# Mutating an antibody Fv against a stress responsive alpha/beta barrel protein

The starting design is an antibody Fv that sits on a largely helical face of a stress responsive alpha/beta barrel protein from Sphingobacteriaceae and reaches an adjoining strand. All structures and binding outcomes here are computed predictions, and none comes from an assay.

Target sequence: MNKELLHSVLFWLDPALPAEEVENFKGFFEELEKIPTVKKLQFGRAASTGERAVVDNSFTYSMVATFASLEDHDSYQEDDLHHRAIEKYSKYWTKVVVHDMLVI

Starting design: VH: QVQLLQGGAGLLKPSETLSLTCAVYGGSINAFVFSWIRQPPGKGLEWIGEINNDGNTNYNPSLESRISISVDTSKNQVFLRVRFVTAADTAVYFCSGGYTILYPYYGFSIWGQGTMVTVSS VL: DIVMTQSPLSLPVTPGEPASISCRSSQSLVDDRGKNYLVWYLQKPGQAPHLLIYLAKKRKSGVPGRFSGSGSGTDFTLKISRVEVEDVGVYYCMQHLQSPPTFGQGTKLEIK

In silico complex, binder last:
Amino acid sequence: MNKELLHSVLFWLDPALPAEEVENFKGFFEELEKIPTVKKLQFGRAASTGERAVVDNSFTYSMVATFASLEDHDSYQEDDLHHRAIEKYSKYWTKVVVHDMLVI
Amino acid sequence: QVQLLQGGAGLLKPSETLSLTCAVYGGSINAFVFSWIRQPPGKGLEWIGEINNDGNTNYNPSLESRISISVDTSKNQVFLRVRFVTAADTAVYFCSGGYTILYPYYGFSIWGQGTMVTVSS
Amino acid sequence: DIVMTQSPLSLPVTPGEPASISCRSSQSLVDDRGKNYLVWYLQKPGQAPHLLIYLAKKRKSGVPGRFSGSGSGTDFTLKISRVEVEDVGVYYCMQHLQSPPTFGQGTKLEIK
Repeated sequence: MNKELLHSVLFWLDPALPAEEVENFKGFFEELEKIPTVKKLQFGRAASTGERAVVDNSFTYSMVATFASLEDHDSYQEDDLHHRAIEKYSKYWTKVVVHDMLVI
Repeated sequence: QVQLLQGGAGLLKPSETLSLTCAVYGGSINAFVFSWIRQPPGKGLEWIGEINNDGNTNYNPSLESRISISVDTSKNQVFLRVRFVTAADTAVYFCSGGYTILYPYYGFSIWGQGTMVTVSS
Repeated sequence: DIVMTQSPLSLPVTPGEPASISCRSSQSLVDDRGKNYLVWYLQKPGQAPHLLIYLAKKRKSGVPGRFSGSGSGTDFTLKISRVEVEDVGVYYCMQHLQSPPTFGQGTKLEIK
């Protein structure tokens, strides 16, 4: 039985970007969700949850993509849409953190 | 979209320090792992080293005692220094970048135009 | 260091004919997921190298379909199904399974 994979990514955008450009960045995720092996993709801004020692809400955008298998994740990584989206939008970010989780 | 423009060219004498710049246009320097790669005249390619977006460096062991790679994020520039040059350091020097989010499996996807460096006595 | 060996080093071709370039590594380039960390570059005359193939067989976006990569482990091949005049230059394989990444000697493709 294949386990699903959650691909969680945090993006910090260039703080000098105008608010209009920060909003335009959502286009990156809109392109990624077109990739055939993406089962589900959710993205958004950091939430205004209460401050606690374990909370890191310093990111600009977060994305979580669900894949049916490790193989589907690899196909996404190798998809031309993925690479073209990165080429178009990589100028926006200064830091990216990825956590990949096998769902149990 | 992202372009790497190299500065400096030169004739150096043995024992001098080579200093090269690579300016990044159309993107954030922090989106890339940058490498320096050289090519002696009529010869193949040799990877010199890299600097990632958190400032950590990794150098070719054959050169590491003489090499320094650094960034100035305020200028959006990457630098190479090679100390104590000899005629063997004569080459075209390229800066190149790999997107951090695709590194290393995607290879070096952006390249500067190259800078010719000649070391003579 | 992983040694990369290309053959042939010089490859004269007639336009419209196929070409094949071999690249062999001194160690397997396969990771624990079965991916081969082998890249092909073309350096056209007077230019910097540019990426053609990554992960041994995947074409970069915009690379013509006449280019294909194959192989696994230690033995890899780049094929051009029908050579065009614009394909002239030096072809390099590179491994990036281990640091330092290392290049083959290059194969100079030229029109005869």

Residues are numbered sequentially along each chain, not by an antibody scheme. In CDR-H3, heavy-chain Tyr99, Ile101 and Leu102 gather around target Ile86, while heavy-chain Tyr105 and Tyr106 hydrogen-bond to target Gln77 and Glu87, respectively. Light-chain Arg33, Lys35, Lys58 and Lys60 form salt bridges with the target's acidic Asp74, Glu78 and Glu87, and light-chain Tyr54 rests on target His83. Each variant is made from, and compared with, the best design so far, called the incumbent.

## Heavy-chain Tyr99→Lys

This mutation is predicted to be very harmful, and the starting design stays. The tyrosine lies against target Ile86, Glu87 and Ser90. The lysine variant cannot be placed reliably, so its contacts are unknown, but a flexible, charged chain is probably a poor substitute for a broad ring on this helix.

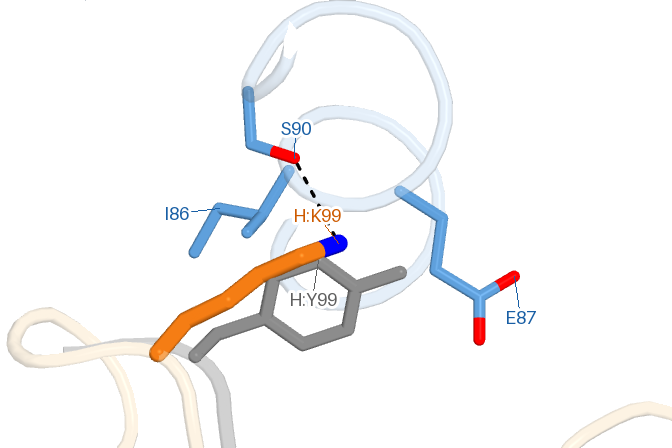
Heavy-chain Tyr99→Lys, with the old side chain in gray, the new one in orange, and target Ile86, Glu87 and Ser90 in blue. Each close-up shows one of several predicted models, with close polar atoms joined by dashes; a bond that most other predictions lack is treated as absent in the text.

## Heavy-chain Asn30→Gly/Ile101→Leu

Predicted binding is improved, and both mutations carry forward. Leucine keeps isoleucine's contacts with target Ile86, Trp93 and Val96 and adds Phe11, suggesting that its shape fits this hydrophobic patch better. Glycine gives up most of asparagine's contact with target Thr94, which heavy-chain Ser28 now meets. Either mutation could account for the gain.

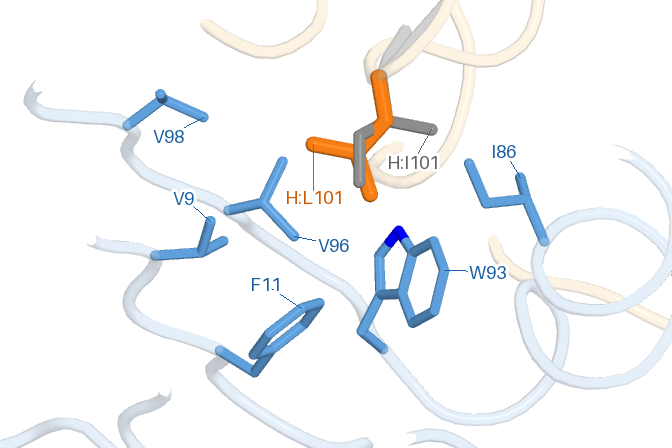
Heavy-chain Ile101→Leu among target Phe11, Ile86, Trp93 and Val96.

## Heavy-chain Tyr99→Asn/light-chain Arg33→Asp

The modelled interaction gets much weaker, so the pair is dropped. The smaller asparagine retains target Ile86 but loses Glu87 and Ser90. Aspartate removes the arginine's salt bridge to target Asp74 and brings negative charge toward an acidic surface. Both losses plausibly contribute.

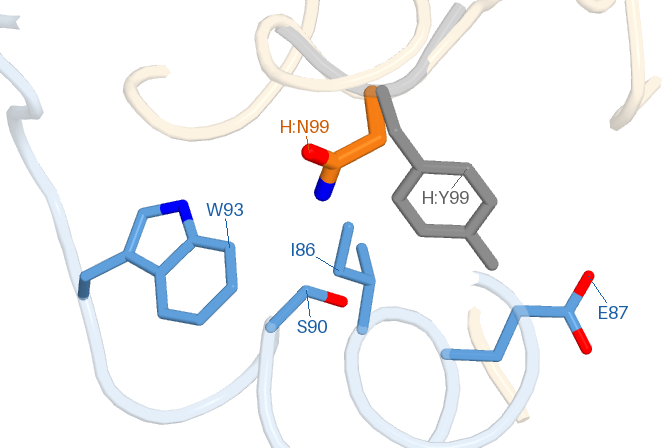
Heavy-chain Tyr99→Asn beside target Ile86, Glu87, Ser90 and Trp93.

## Heavy-chain Gly30→Asn/Tyr105→His

This variant is predicted to diminish binding sharply and is not kept. The restored asparagine meets target Thr94 again, but histidine loses the tyrosine's packing and hydrogen bonds at target Gln77, perhaps because it is shorter. Heavy-chain Ala31 also parts from target Trp93. The cost cannot be assigned to one mutation.

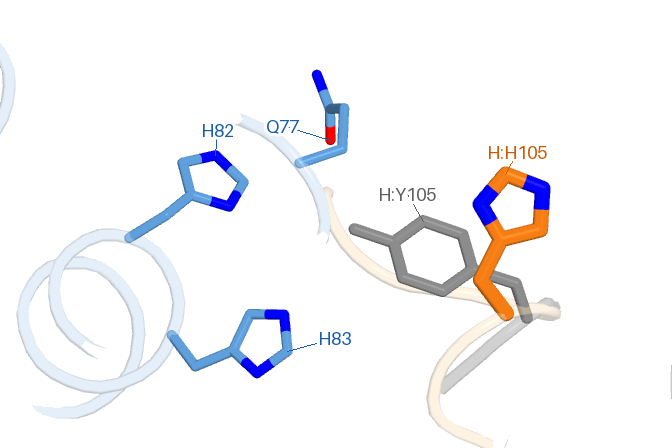
Heavy-chain Tyr105→His near target Gln77, His82 and His83.

## Heavy-chain Tyr105→Phe

Removing the hydroxyl is predicted to be harmless, though without a gain the incumbent stays. Phenylalanine still leans on target Gln77 but forms no hydrogen bonds to its side chain or backbone. Those bonds apparently add little, as is common when water can supply equivalent partners.

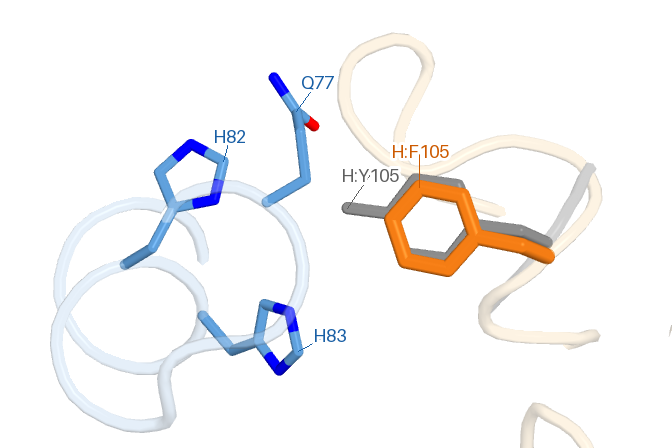
Heavy-chain Tyr105→Phe near target Gln77, His82 and His83.

## Heavy-chain Ser28→Phe/Tyr106→Ile

Predicted binding is essentially unchanged, and neither mutation is adopted. Where serine meets only target Thr94, phenylalanine also reaches Asp14 and Lys91. Isoleucine stays against target His83 but cannot hydrogen-bond to Glu87, and heavy-chain Tyr105 loses its hydrogen bonds to target Gln77. The gains and losses may cancel, or each may be small.

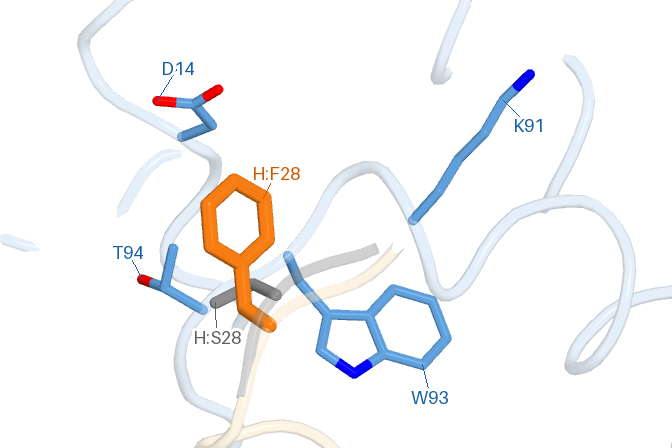
Heavy-chain Ser28→Phe with target Asp14, Lys91, Trp93 and Thr94.

## Heavy-chain Ala31→Ser/Leu101→Phe

Together these are predicted to be harmful, leaving the incumbent in place. Alanine rests on target Ser90 and Trp93, and serine forms hydrogen bonds to both. Phenylalanine keeps leucine's partners and adds target Val9. The added contacts do not explain the decline, although the ring may crowd the patch, or burying the hydroxyl may cost more than it returns.

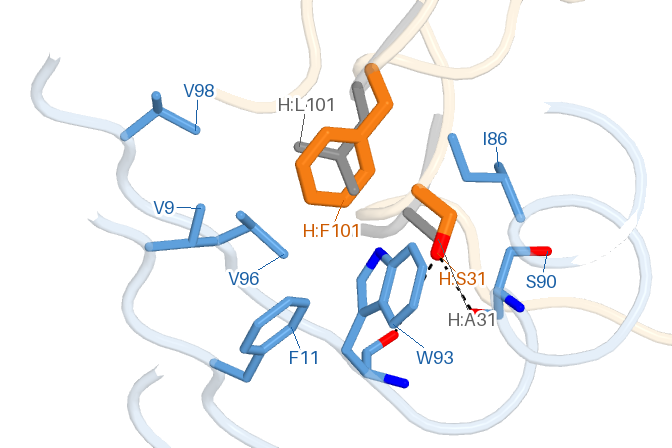
Heavy-chain Ala31→Ser/Leu101→Phe with target Val9, Phe11, Ile86, Ser90, Trp93 and Val96.

## Heavy-chain Ser28→His

The modelled interaction gets stronger, making this variant the incumbent. Histidine preserves the contact with target Thr94 and extends to Asp14, where it packs and forms a hydrogen bond. Heavy-chain Tyr105 also gains a hydrogen bond to target His83. A polar ring seems to suit this polar edge of the site, and here the gain belongs to a single mutation.

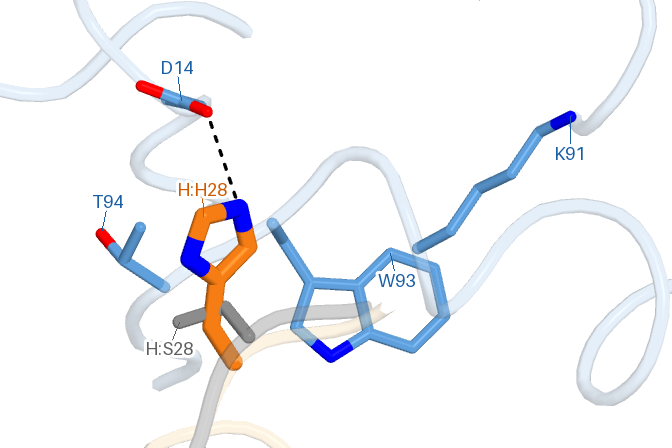
Heavy-chain Ser28→His with target Asp14, Lys91, Trp93 and Thr94.

## Heavy-chain Tyr105→Arg/Tyr106→Val

Replacing both tyrosines leaves predicted binding about the same, so the incumbent holds. Arginine stays against target Gln77 and trades the tyrosine's hydrogen bonds for a salt bridge to target Asp74. Valine only grazes target His83 and loses the bond to Glu87, while light-chain Ser61 leaves target Arg84. The new charge pair may offset these losses.

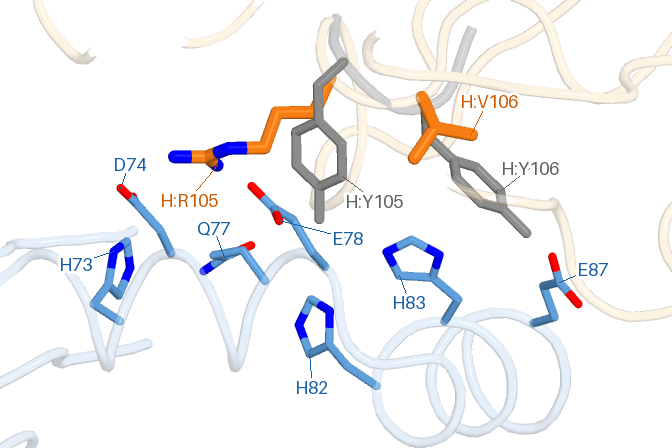
Heavy-chain Tyr105→Arg/Tyr106→Val facing target Asp74, Gln77, His83 and Glu87.

## Heavy-chain Asp54→Asn/Pro104→Gly

Predicted binding is greatly reduced, and the variant is discarded. Neither position touches the target consistently, before or after. Elsewhere, heavy-chain Tyr105 loses its hydrogen bonds to target Gln77 and heavy-chain Ala31 leaves target Trp93, though heavy-chain Tyr106 gains a bond to target His83. Exchanging rigid proline for flexible glycine may loosen CDR-H3, but the other mutation could also contribute.

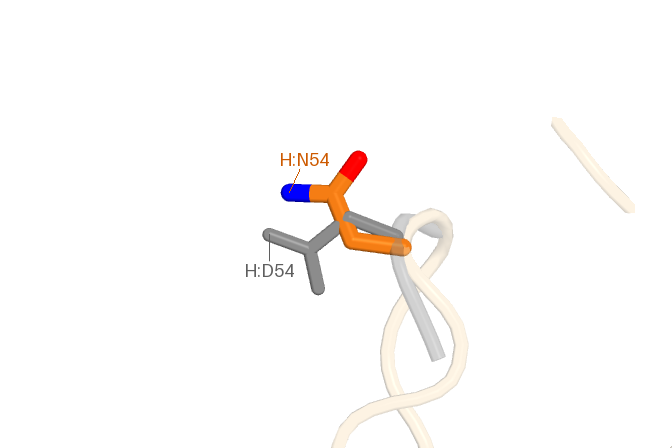
Heavy-chain Asp54→Asn, with no target residue close enough to draw.

## Heavy-chain Gly55→Glu

The mutation is predicted to be harmless but no help, and it is not retained. Neither glycine nor glutamate engages the target from this CDR-H2 position. Heavy-chain His28 loses its contacts with target Asp14, which suggests that they are dispensable.

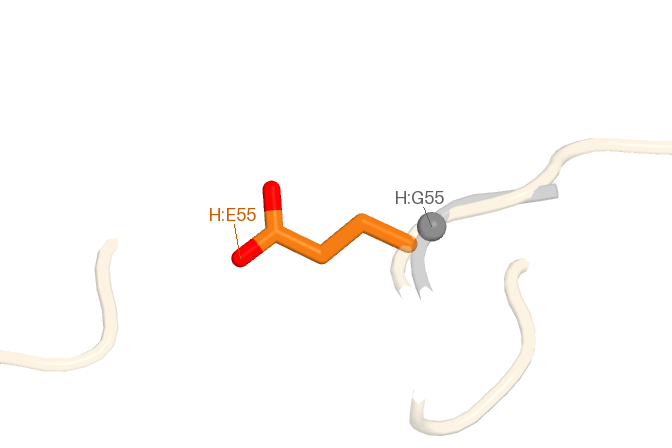
Heavy-chain Gly55→Glu, with no target residue near enough to appear.

## Heavy-chain Val33→Tyr/Asn53→Trp

This pair is predicted to boost binding and joins the incumbent. Neither new ring makes a lasting target contact, and of the old residues only asparagine brushes the target, at Val96. Heavy-chain His28 loses target Asp14, and heavy-chain Tyr105 loses its bond to target His83. Contacts therefore do not explain the gain; one or both rings might brace the binding loops.

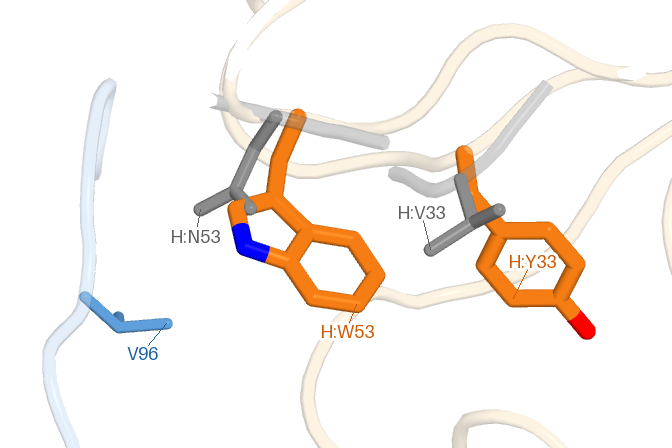
Heavy-chain Val33→Tyr/Asn53→Trp with target Val96.

## Heavy-chain Gly26→Tyr/Phe32→Arg

With these mutations the modelled interaction gets far weaker, and the incumbent stands. Tyrosine, like glycine, only skims target Lys91. Arginine turns a marginal contact with target Ser90 into a hydrogen bond, and heavy-chain His28 bonds to target Asp14 and the Lys91 backbone. These additions leave the loss unexplained. The phenylalanine may support CDR-H1 from within, or a positive charge may sit poorly near target Lys91.

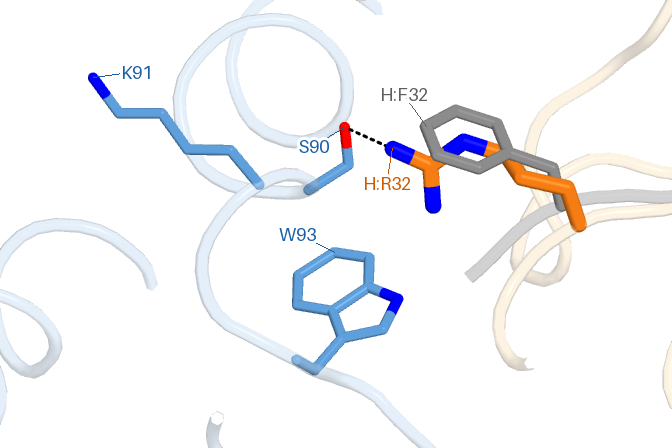
Heavy-chain Phe32→Arg beside target Ser90, Lys91 and Trp93.

## Heavy-chain Leu101→Phe/Tyr105→Thr

The combination is predicted to be very harmful and is set aside. Phenylalanine adds target Val9 and Val98 to leucine's contacts, but the short threonine loses hold of target Gln77. The salt bridge from light-chain Lys35 to target Asp74 also breaks. Crowding by the ring and lost contact along the helix are both plausible causes.

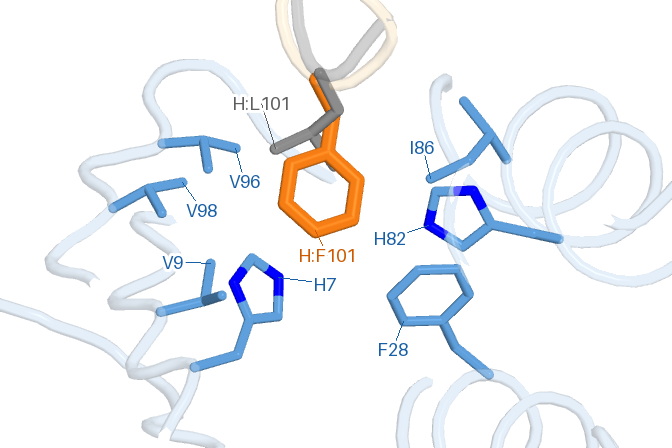
Heavy-chain Leu101→Phe among target Val9, Ile86, Val96 and Val98.

## Heavy-chain His28→Asn/Tyr105→His

Predicted binding is reduced, so neither mutation carries forward. Asparagine lies on target Thr94 as its predecessor does, whereas the new histidine again fails to engage target Gln77. That loss is the likelier cause, though this histidine is never tested alone.

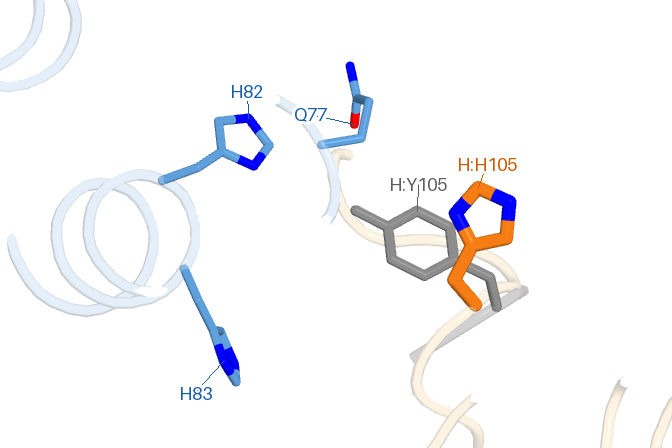
Heavy-chain Tyr105→His alongside target Gln77, His82 and His83.

## The final design

The best design overall carries heavy-chain Ser28→His/Asn30→Gly/Val33→Tyr/Asn53→Trp/Ile101→Leu and the original light chain. Its predicted binding is greatly improved over the start, and its interface is modelled with confidence.

Final design: VH: QVQLLQGGAGLLKPSETLSLTCAVYGGHIGAFYFSWIRQPPGKGLEWIGEINWDGNTNYNPSLESRISISVDTSKNQVFLRVRFVTAADTAVYFCSGGYTLLYPYYGFSIWGQGTMVTVSS VL: DIVMTQSPLSLPVTPGEPASISCRSSQSLVDDRGKNYLVWYLQKPGQAPHLLIYLAKKRKSGVPGRFSGSGSGTDFTLKISRVEVEDVGVYYCMQHLQSPPTFGQGTKLEIK

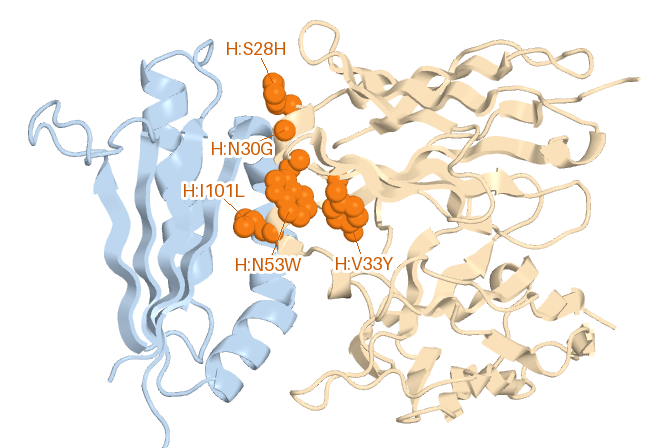
The final complex, with the target in pale blue, the binder in pale orange and side chains that differ from the start as orange spheres.

## What this target wants from a binder

The predictions favor a hydrophobic CDR-H3 centre around target Ile86, made of heavy-chain Tyr99, Leu101 and Leu102. The broad ring of heavy-chain Tyr99 covers the helix, while heavy-chain Leu101 reaches target Phe11, Trp93 and Val96. Heavy-chain position 105 appears to need a side chain that can lie against target Gln77, with hydrogen bonds optional: tyrosine and phenylalanine serve, as does arginine in the pair tested. Heavy-chain position 106 seems more forgiving.

Around this centre, the predictions favor heavy-chain His28 beside target Thr94 and the heavy-chain Tyr33 and Trp53 pair, whose benefit appears indirect. Light-chain Arg33 and Lys35 supply positive charge opposite target Asp74 and Glu78, and light-chain Tyr54 holds target His83.

On the heavy chain, the predictions argue against lysine or asparagine at 99, phenylalanine at 101, histidine or threonine at 105, and the mutations Phe32→Arg and Pro104→Gly. They also argue against aspartate at light-chain 33. Of these, only the lysine is tested alone, so the other warnings are less certain. Extra contacts are an unreliable guide, since several variants gain them while predicted binding falls.